# Side-chain swaps in a nanobody against an HPr protein

The target was an HPr family phosphocarrier protein from Kallipyga. The site in question lay along helical stretches and neighboring loops, with aromatic and nonpolar side chains beside a cluster of acidic ones.

Target sequence: MVEKEITINNKMGLQSRAASNFVATAQHFDSDIYLEKNQVIFNGKSIMSLLSMSLSGGESVLVRCDGEDEEEALGAIEDYLNTGIHKL

Starting nanobody (VHH): DVQLQESGGGLVQAGGSLRLSCAASGSIDSFHLVGWWRQAPGKEREFVARIRRSGVTKLADSVKGRFTISIDSAENTLALQMNRLKPEDTAVYYCFAIGGLLYWGQGTQVTVSS

Predicted starting complex, target first:
Amino acid sequence: MVEKEITINNKMGLQSRAASNFVATAQHFDSDIYLEKNQVIFNGKSIMSLLSMSLSGGESVLVRCDGEDEEEALGAIEDYLNTGIHKL
Amino acid sequence: DVQLQESGGGLVQAGGSLRLSCAASGSIDSFHLVGWWRQAPGKEREFVARIRRSGVTKLADSVKGRFTISIDSAENTLALQMNRLKPEDTAVYYCFAIGGLLYWGQGTQVTVSS
Repeated sequence: MVEKEITINNKMGLQSRAASNFVATAQHFDSDIYLEKNQVIFNGKSIMSLLSMSLSGGESVLVRCDGEDEEEALGAIEDYLNTGIHKL
Repeated sequence: DVQLQESGGGLVQAGGSLRLSCAASGSIDSFHLVGWWRQAPGKEREFVARIRRSGVTKLADSVKGRFTISIDSAENTLALQMNRLKPEDTAVYYCFAIGGLLYWGQGTQVTVSS
């Protein structure tokens, strides 16, 4: 299991298209992918779960990946949240 | 900013072989995950094969022993070697890569005749 706290820097946060693209990326990995905000755990592979999280720009989230491809999964999610999300 | 272009599709008789290639505009070795999905008419997209940055591969059960996925770093391409093809392998094959975003190619048609 690997984890990292990541701050969302895009203005719109993780909503709408940003959330759907997050899920699409996460679903390519076999690892379980979770986000934790304020001690509440959200399923990174569930669009309904991510939309309920209401993550806004400037907020931080703990990303956890657990599985055979956990390192690649965490790396991909980090790259998405830090860089790719701004290209949407 | 990343572009993926598939090639090598076509018509082949059952039992035959094809080799698909996927060229990337960025360094293929820089992606976290690269691979192939396919979609037959009227069906959902189906995972075929992937290779992680670590070099570890995974293939769908339906293609294990027949397909091989590899990266040619010198040519900057992803390859899918398809042997002992069956009519059920008929589909559009899509290359994908995951870096800062999930990127897809336009697809290449593979048709296997009986």

All structures and binding outcomes here were computed, not measured. Numbering runs sequentially along each chain and follows no antibody scheme.

At the start, the binder's CDR3 covered the target's H28, F29 and Y80. CDR2 met the target's acidic D30, D69 and E72, while CDR1 rested partly on the helix carrying G75, A76 and D79. Each candidate was made from the best design so far, called the baseline, and compared with it.

## K to R at position 58, I to H at position 98

With both swaps engineered into the binder, the target was predicted to find it a far looser partner. The binder's K58 had formed a salt bridge with target D30, and its I98 had nestled against target T25, H28 and F29. The candidate could not be placed reliably, so its contacts were unknown and neither swap could be singled out. Both were dropped.

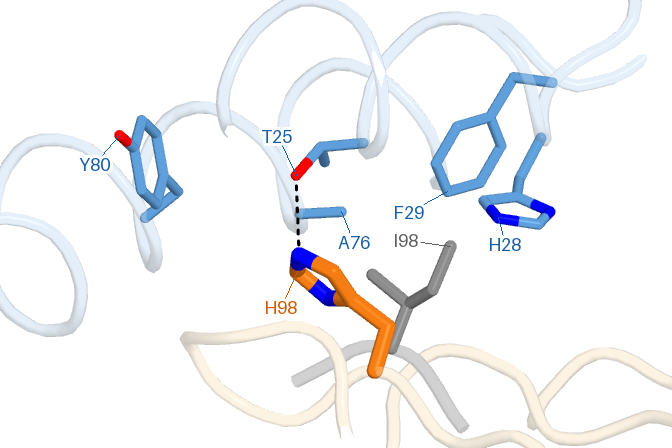
I to H at position 98, with the old side chain gray, the new one orange, and target T25, H28 and F29 among the blue residues. Here and below, any dashes link polar atoms that lie close in one sampled model; the discussion ignores those that don't recur across predictions.

## S to H at position 54

With this swap, the modelled complex held about as well as before. In CDR2, S54 had hydrogen-bonded to target E72 through both backbone and side chain, whereas histidine only grazed target E71 and E72. Those bonds apparently contributed little overall. The baseline kept serine.

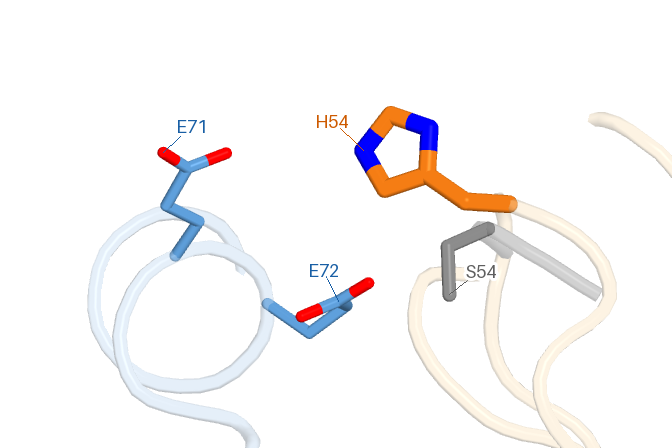
S to H at position 54, beside target E71 and E72.

## H to Y at position 32, S to A at position 54

The computed verdict on this pair was stabilizing. In CDR1, tyrosine preserved histidine's hydrogen bonds to target D79 and the G75 backbone, and its larger ring extended the packing to target E72. The binder's A54 retained only the backbone bond to that glutamate. This candidate alone could not divide the credit, and both swaps entered the baseline.

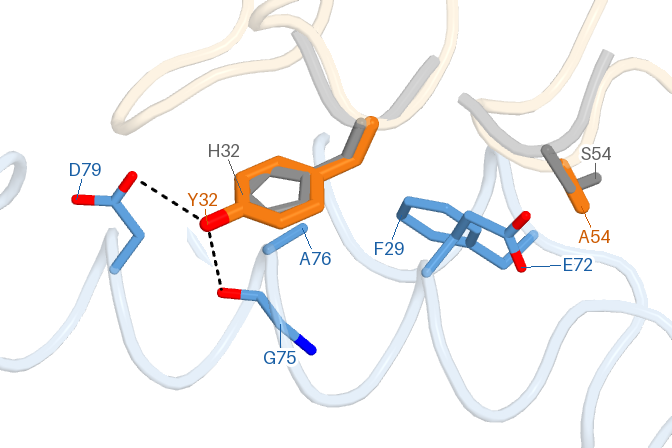
H to Y at position 32 and S to A at position 54, with target E72, G75 and D79.

## L to V at position 101

Modelled with the target, this candidate seemed a weaker binder. In CDR3, leucine had touched target Y80, G84 and L88. Valine, one carbon shorter, no longer reached L88, suggesting that this nonpolar patch rewarded length. Leucine stayed.

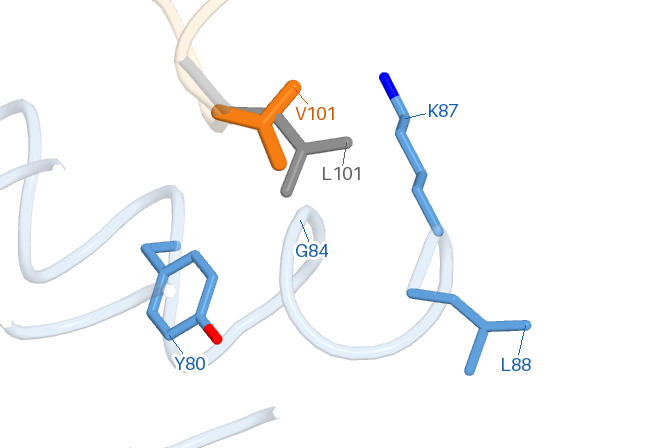
L to V at position 101, facing target Y80, G84 and L88.

## R to K at position 53, G to A at position 100

Given these swaps, the binder was expected to make a tighter partner. Its G100 had only skimmed the target, while alanine set a methyl group against target T83. Its K53 made less contact with target E72 than arginine had, and its K58 lost packing against target D30. The added methyl was a plausible but unisolated cause of the gain. Both swaps were carried forward.

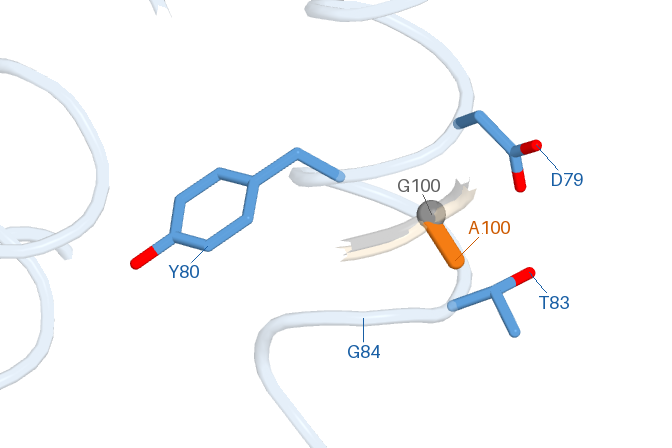
G to A at position 100, near target D79, Y80, T83 and G84.

## I to Y at position 98

Owing to this single swap, the predicted complex weakened sharply. The binder's I98 had sat against target H28 and F29, and no trustworthy arrangement emerged with tyrosine. A large ring with a polar tip probably did not fit that space. Isoleucine remained.

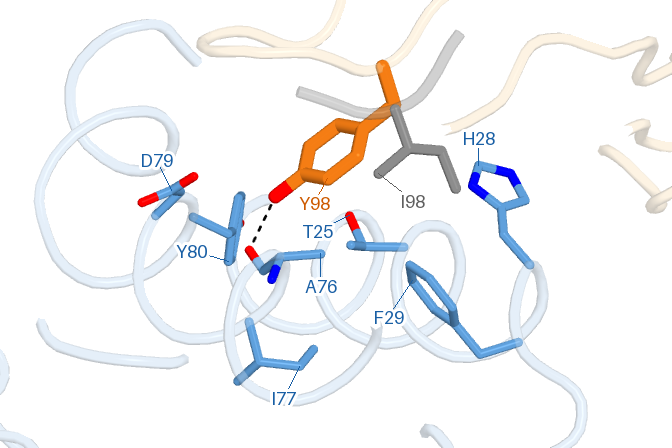
I to Y at position 98, among target T25, H28, F29 and Y80.

## I to L at position 98, A to I at position 100

This pair was judged strongly destabilizing in the model and was discarded. The binder's L98 touched target T25 and F29 but lost H28, while its I100 spread across target T83, G84 and K87. Elsewhere, binder Y32, R50 and R52 lost contacts with target E72, D69 and E68, respectively. Either the altered branching or the added bulk may have shifted how the nanobody sat.

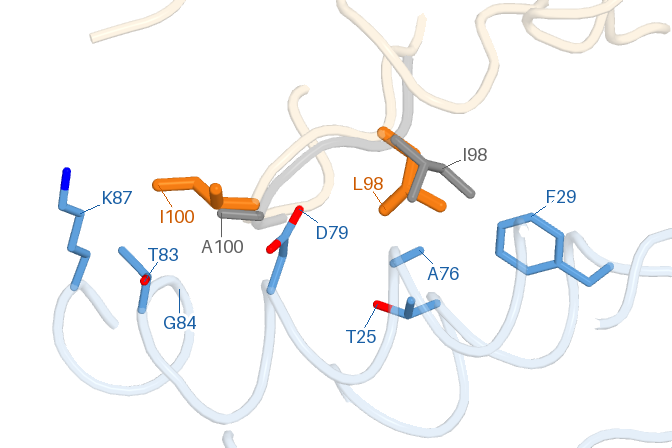
I to L at position 98 and A to I at position 100, with target T25, F29, T83 and K87.

## R to K at position 50

In the modelled complex, this candidate appeared to bind more strongly, and it became the baseline. The CDR2 arginine had bridged target D30 and D69. Lysine kept the D30 salt bridge, gave up D69 and hydrogen-bonded to the backbone of target H28. Its compact charged tip may have suited the spot better than arginine's broad one.

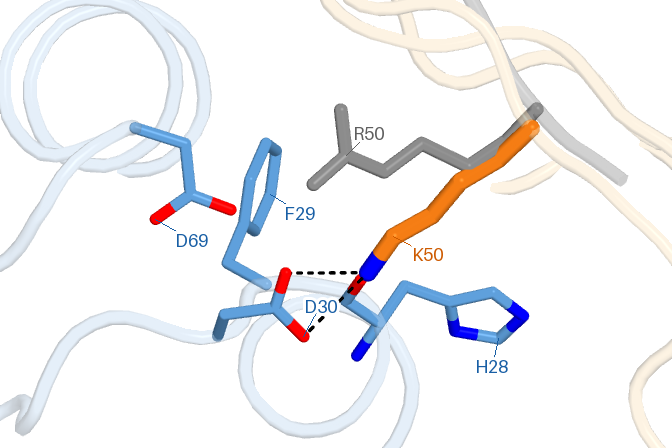
R to K at position 50, with target H28, D30 and D69.

## F to L at position 96

With leucine here, the target was predicted to find the binder an essentially unchanged partner. Both side chains leaned on target H28, so an aromatic ring seemed optional. Binder A100 gained contact with target D79, while binder W37 lost a hydrogen bond to target H28 and binder I98 left target T25. The baseline kept phenylalanine.

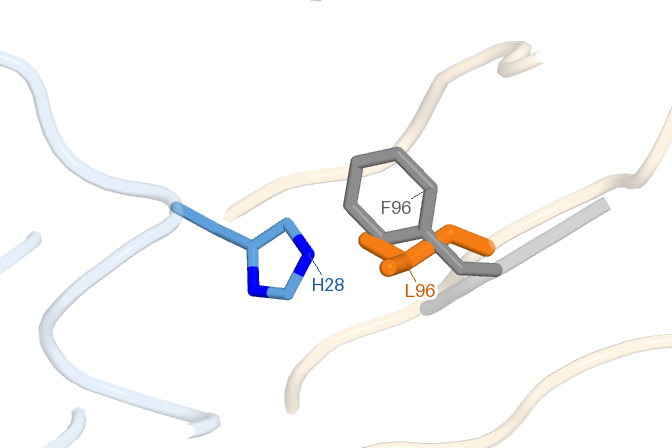
F to L at position 96, against target H28.

## A to R at position 54

After this swap, computed binding stayed much as it was. Alanine's backbone bond to target E72 gave way to arginine lying against target E71. The new positive charge formed no salt bridge despite its acidic neighbors, and it was not adopted.

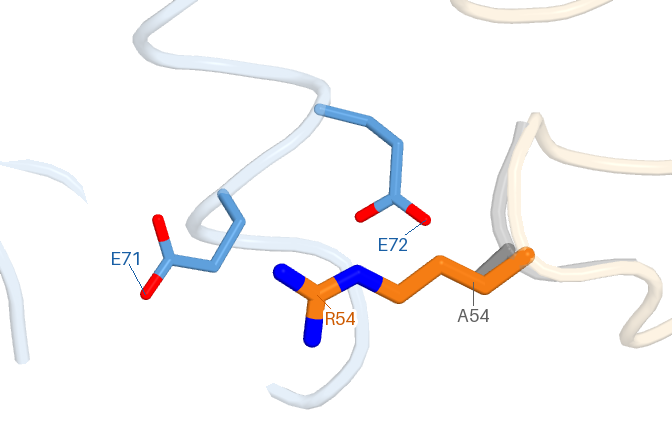
A to R at position 54, beside target E71 and E72.

## A to S at position 54

The predicted effect of restoring serine was neutral. Its hydroxyl bonded to target E72 again, and binder D1 gained a salt bridge with target K87, without evident benefit. Alanine stayed, but the result suggested that tyrosine at binder position 32 had driven their earlier joint gain.

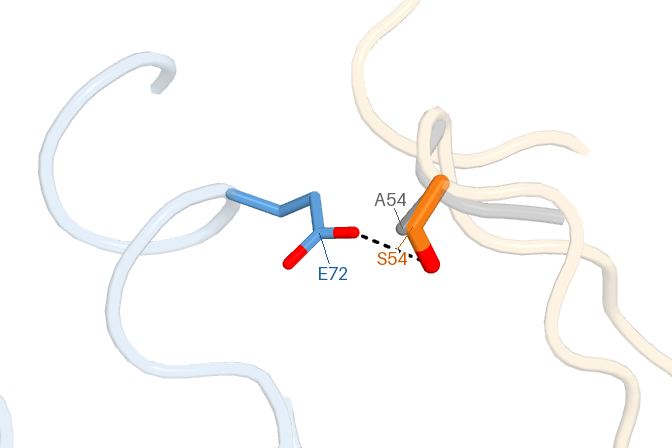
A to S at position 54, next to target E72.

## K to R at position 53

Modelled on the target, this reversion seemed no different as a binder. Arginine rested against target E72, which lysine had only brushed. Lysine was retained, and the tie pointed to alanine at binder position 100 as the useful half of that earlier pair.

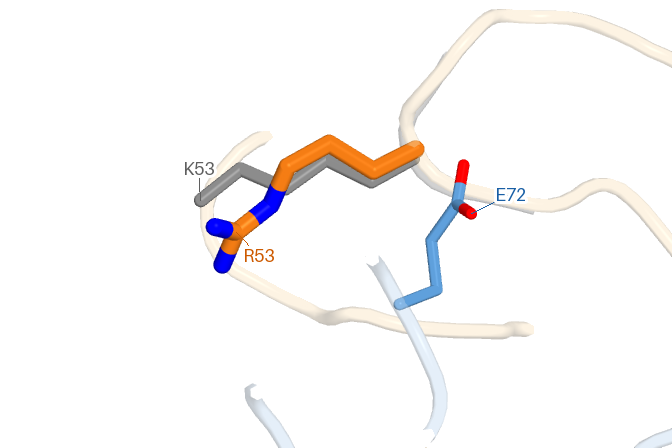
K to R at position 53, alongside target E72.

## G to A at position 99

A binder carrying this swap was expected to hold the target about as tightly. Like glycine, alanine at this CDR3 position made only glancing contact with target A76 and D79, so its methyl found little to cover. Binder W37 lost its hydrogen bond to target H28. The baseline stood.

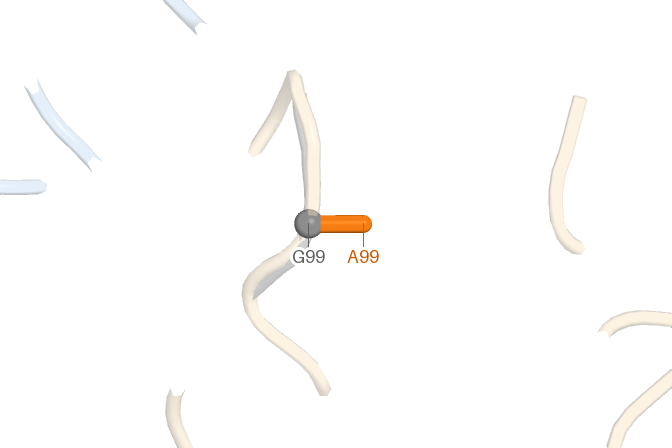
G to A at position 99, with no target residue near enough to draw.

## Y to Q at position 32, L to V at position 101

These swaps together greatly weakened predicted binding and were rejected. Binder Y32 had lain along the target helix from E72 to D79, and binder L101 had covered target Y80, G84, K87 and L88. The new complex was too uncertain to interpret. Valine had already hurt on its own, and losing the aromatic ring may have compounded the damage.

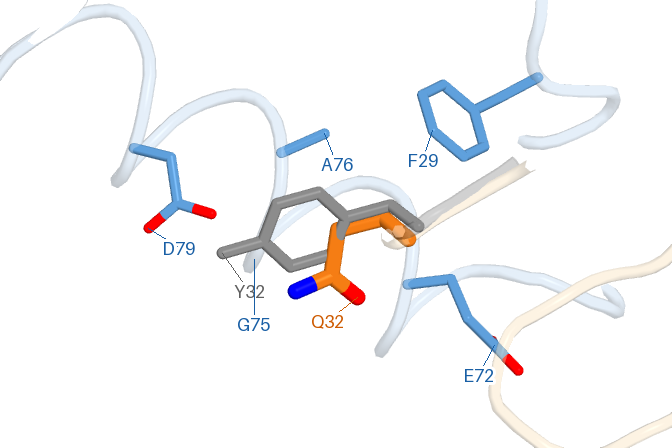
Y to Q at position 32, by target E72, G75, A76 and D79.

## Y to W at position 32

The computed verdict on tryptophan was neutral. It covered target E72, G75 and A76 and still hydrogen-bonded to D79, though the G75 backbone bond and D79 packing disappeared. Binder D1 also paired with target K87. Either large aromatic seemed able to serve on this helix, and tyrosine stayed.

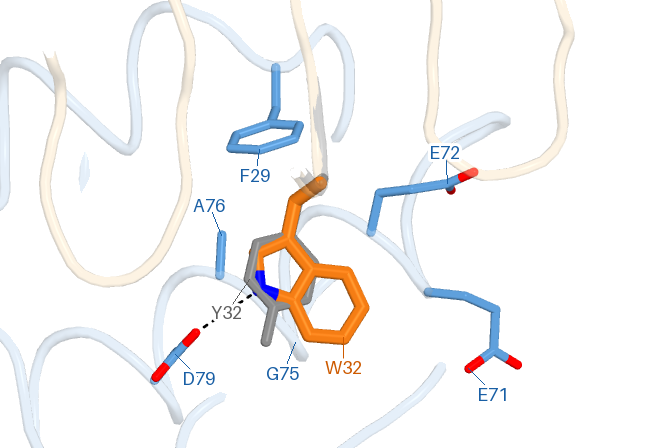
Y to W at position 32, over target E72, G75, A76 and D79.

## K to R at position 50, R to T at position 52

This candidate looked like a weaker binder in the model and was set aside. Binder R50 regained target D69 but lost the H28 backbone bond. Binder T52 still hydrogen-bonded to target E72, but lacked arginine's salt bridge there and its reach to E68 and D69. New packing by binder V56 and K58 did not compensate. Because the pair undid an earlier gain, threonine's own cost remained unclear.

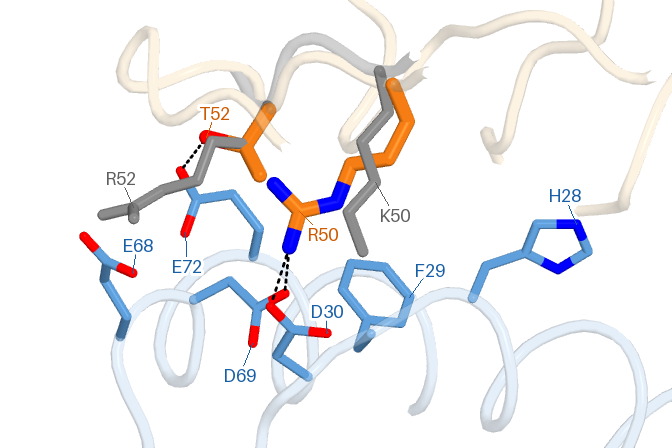
K to R at position 50 and R to T at position 52, with target H28, D30, D69 and E72.

## K to E at position 53, A to S at position 100

With these swaps built in, the target was predicted to find a looser partner. Binder E53 lay against target E72, bringing like charges together. Binder S100 touched target D79 and T83 and hydrogen-bonded to K87, while binder W37 lost its bond to target H28. Charge repulsion or the cost of partly burying a hydroxyl could explain the decline. Neither swap was kept.

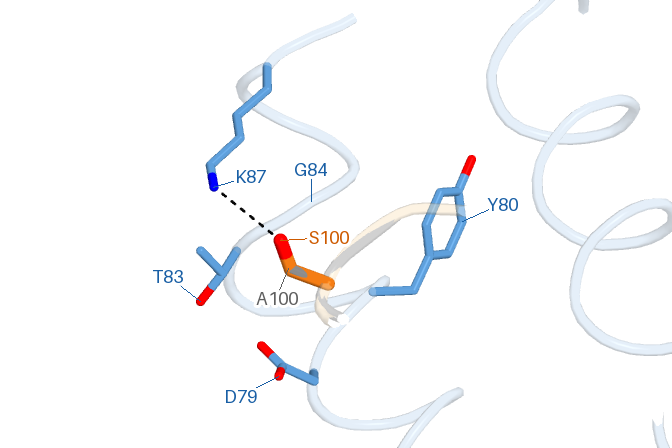
A to S at position 100, near target D79, T83 and K87.

## L to F at position 101, L to V at position 102

Owing to this pair, the modelled complex weakened, and the baseline kept both leucines. Binder F101 gained target N21 but lost K87, while binder V102 traded target A24 for T25 and retained H28. Binder A100 and Y103 picked up contacts, but W37 and I98 lost some. The reshaped CDR3 may have fitted less well, though neither swap was tested alone.

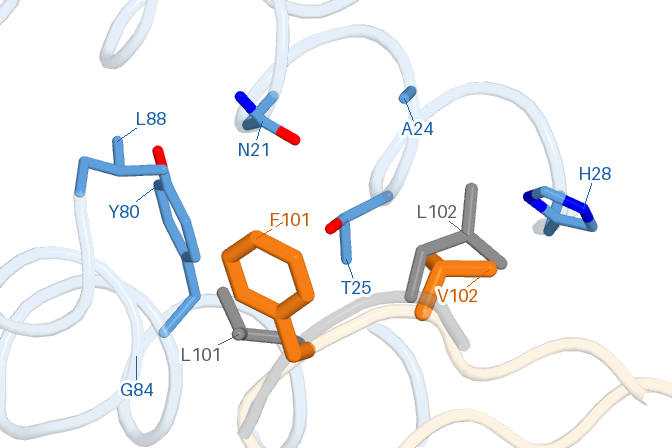
L to F at position 101 and L to V at position 102, with target A24, H28, Y80 and L88.

## The best design

The best design was the baseline established by R to K at position 50. It also carried H to Y at position 32, R to K at position 53, S to A at position 54 and G to A at position 100. It was predicted to bind far better than the starting nanobody, with a confidently modelled interface.

Final sequence: DVQLQESGGGLVQAGGSLRLSCAASGSIDSFYLVGWWRQAPGKEREFVAKIRKAGVTKLADSVKGRFTISIDSAENTLALQMNRLKPEDTAVYYCFAIGALLYWGQGTQVTVSS

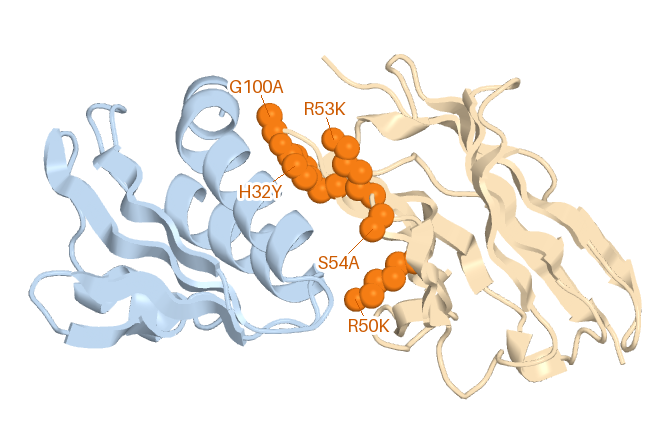
The final complex, with the target pale blue, the binder pale orange and side chains that differ from the start as orange spheres.

## What this target wants from a binder

The predictions favored a close, largely nonpolar fit around target H28 and F29, supplied by binder L33, W37, F96, I98 and L102. Position 96 accepted leucine, but every candidate that replaced I98 fared far worse, although only tyrosine was tested alone. Around target Y80 and T83, the models preferred leucine at binder position 101 and a small alanine at 100. Valine at 101 is best avoided, and pairs containing isoleucine or serine at 100, or phenylalanine at 101, also lost ground.

Along the target helix from E72 to D79, the predictions favored a large aromatic able to hydrogen-bond, tyrosine or tryptophan, at binder position 32. The acidic patch was best met by lysine at binder position 50, alongside the existing R52 and K58. Placement seemed to matter more than simply adding charge or salt bridges: lysine beat arginine at 50, and arginine at the tolerant position 54 added nothing. Position 53 accepted either lysine or arginine, while an acidic side chain there, facing target E72, looked risky.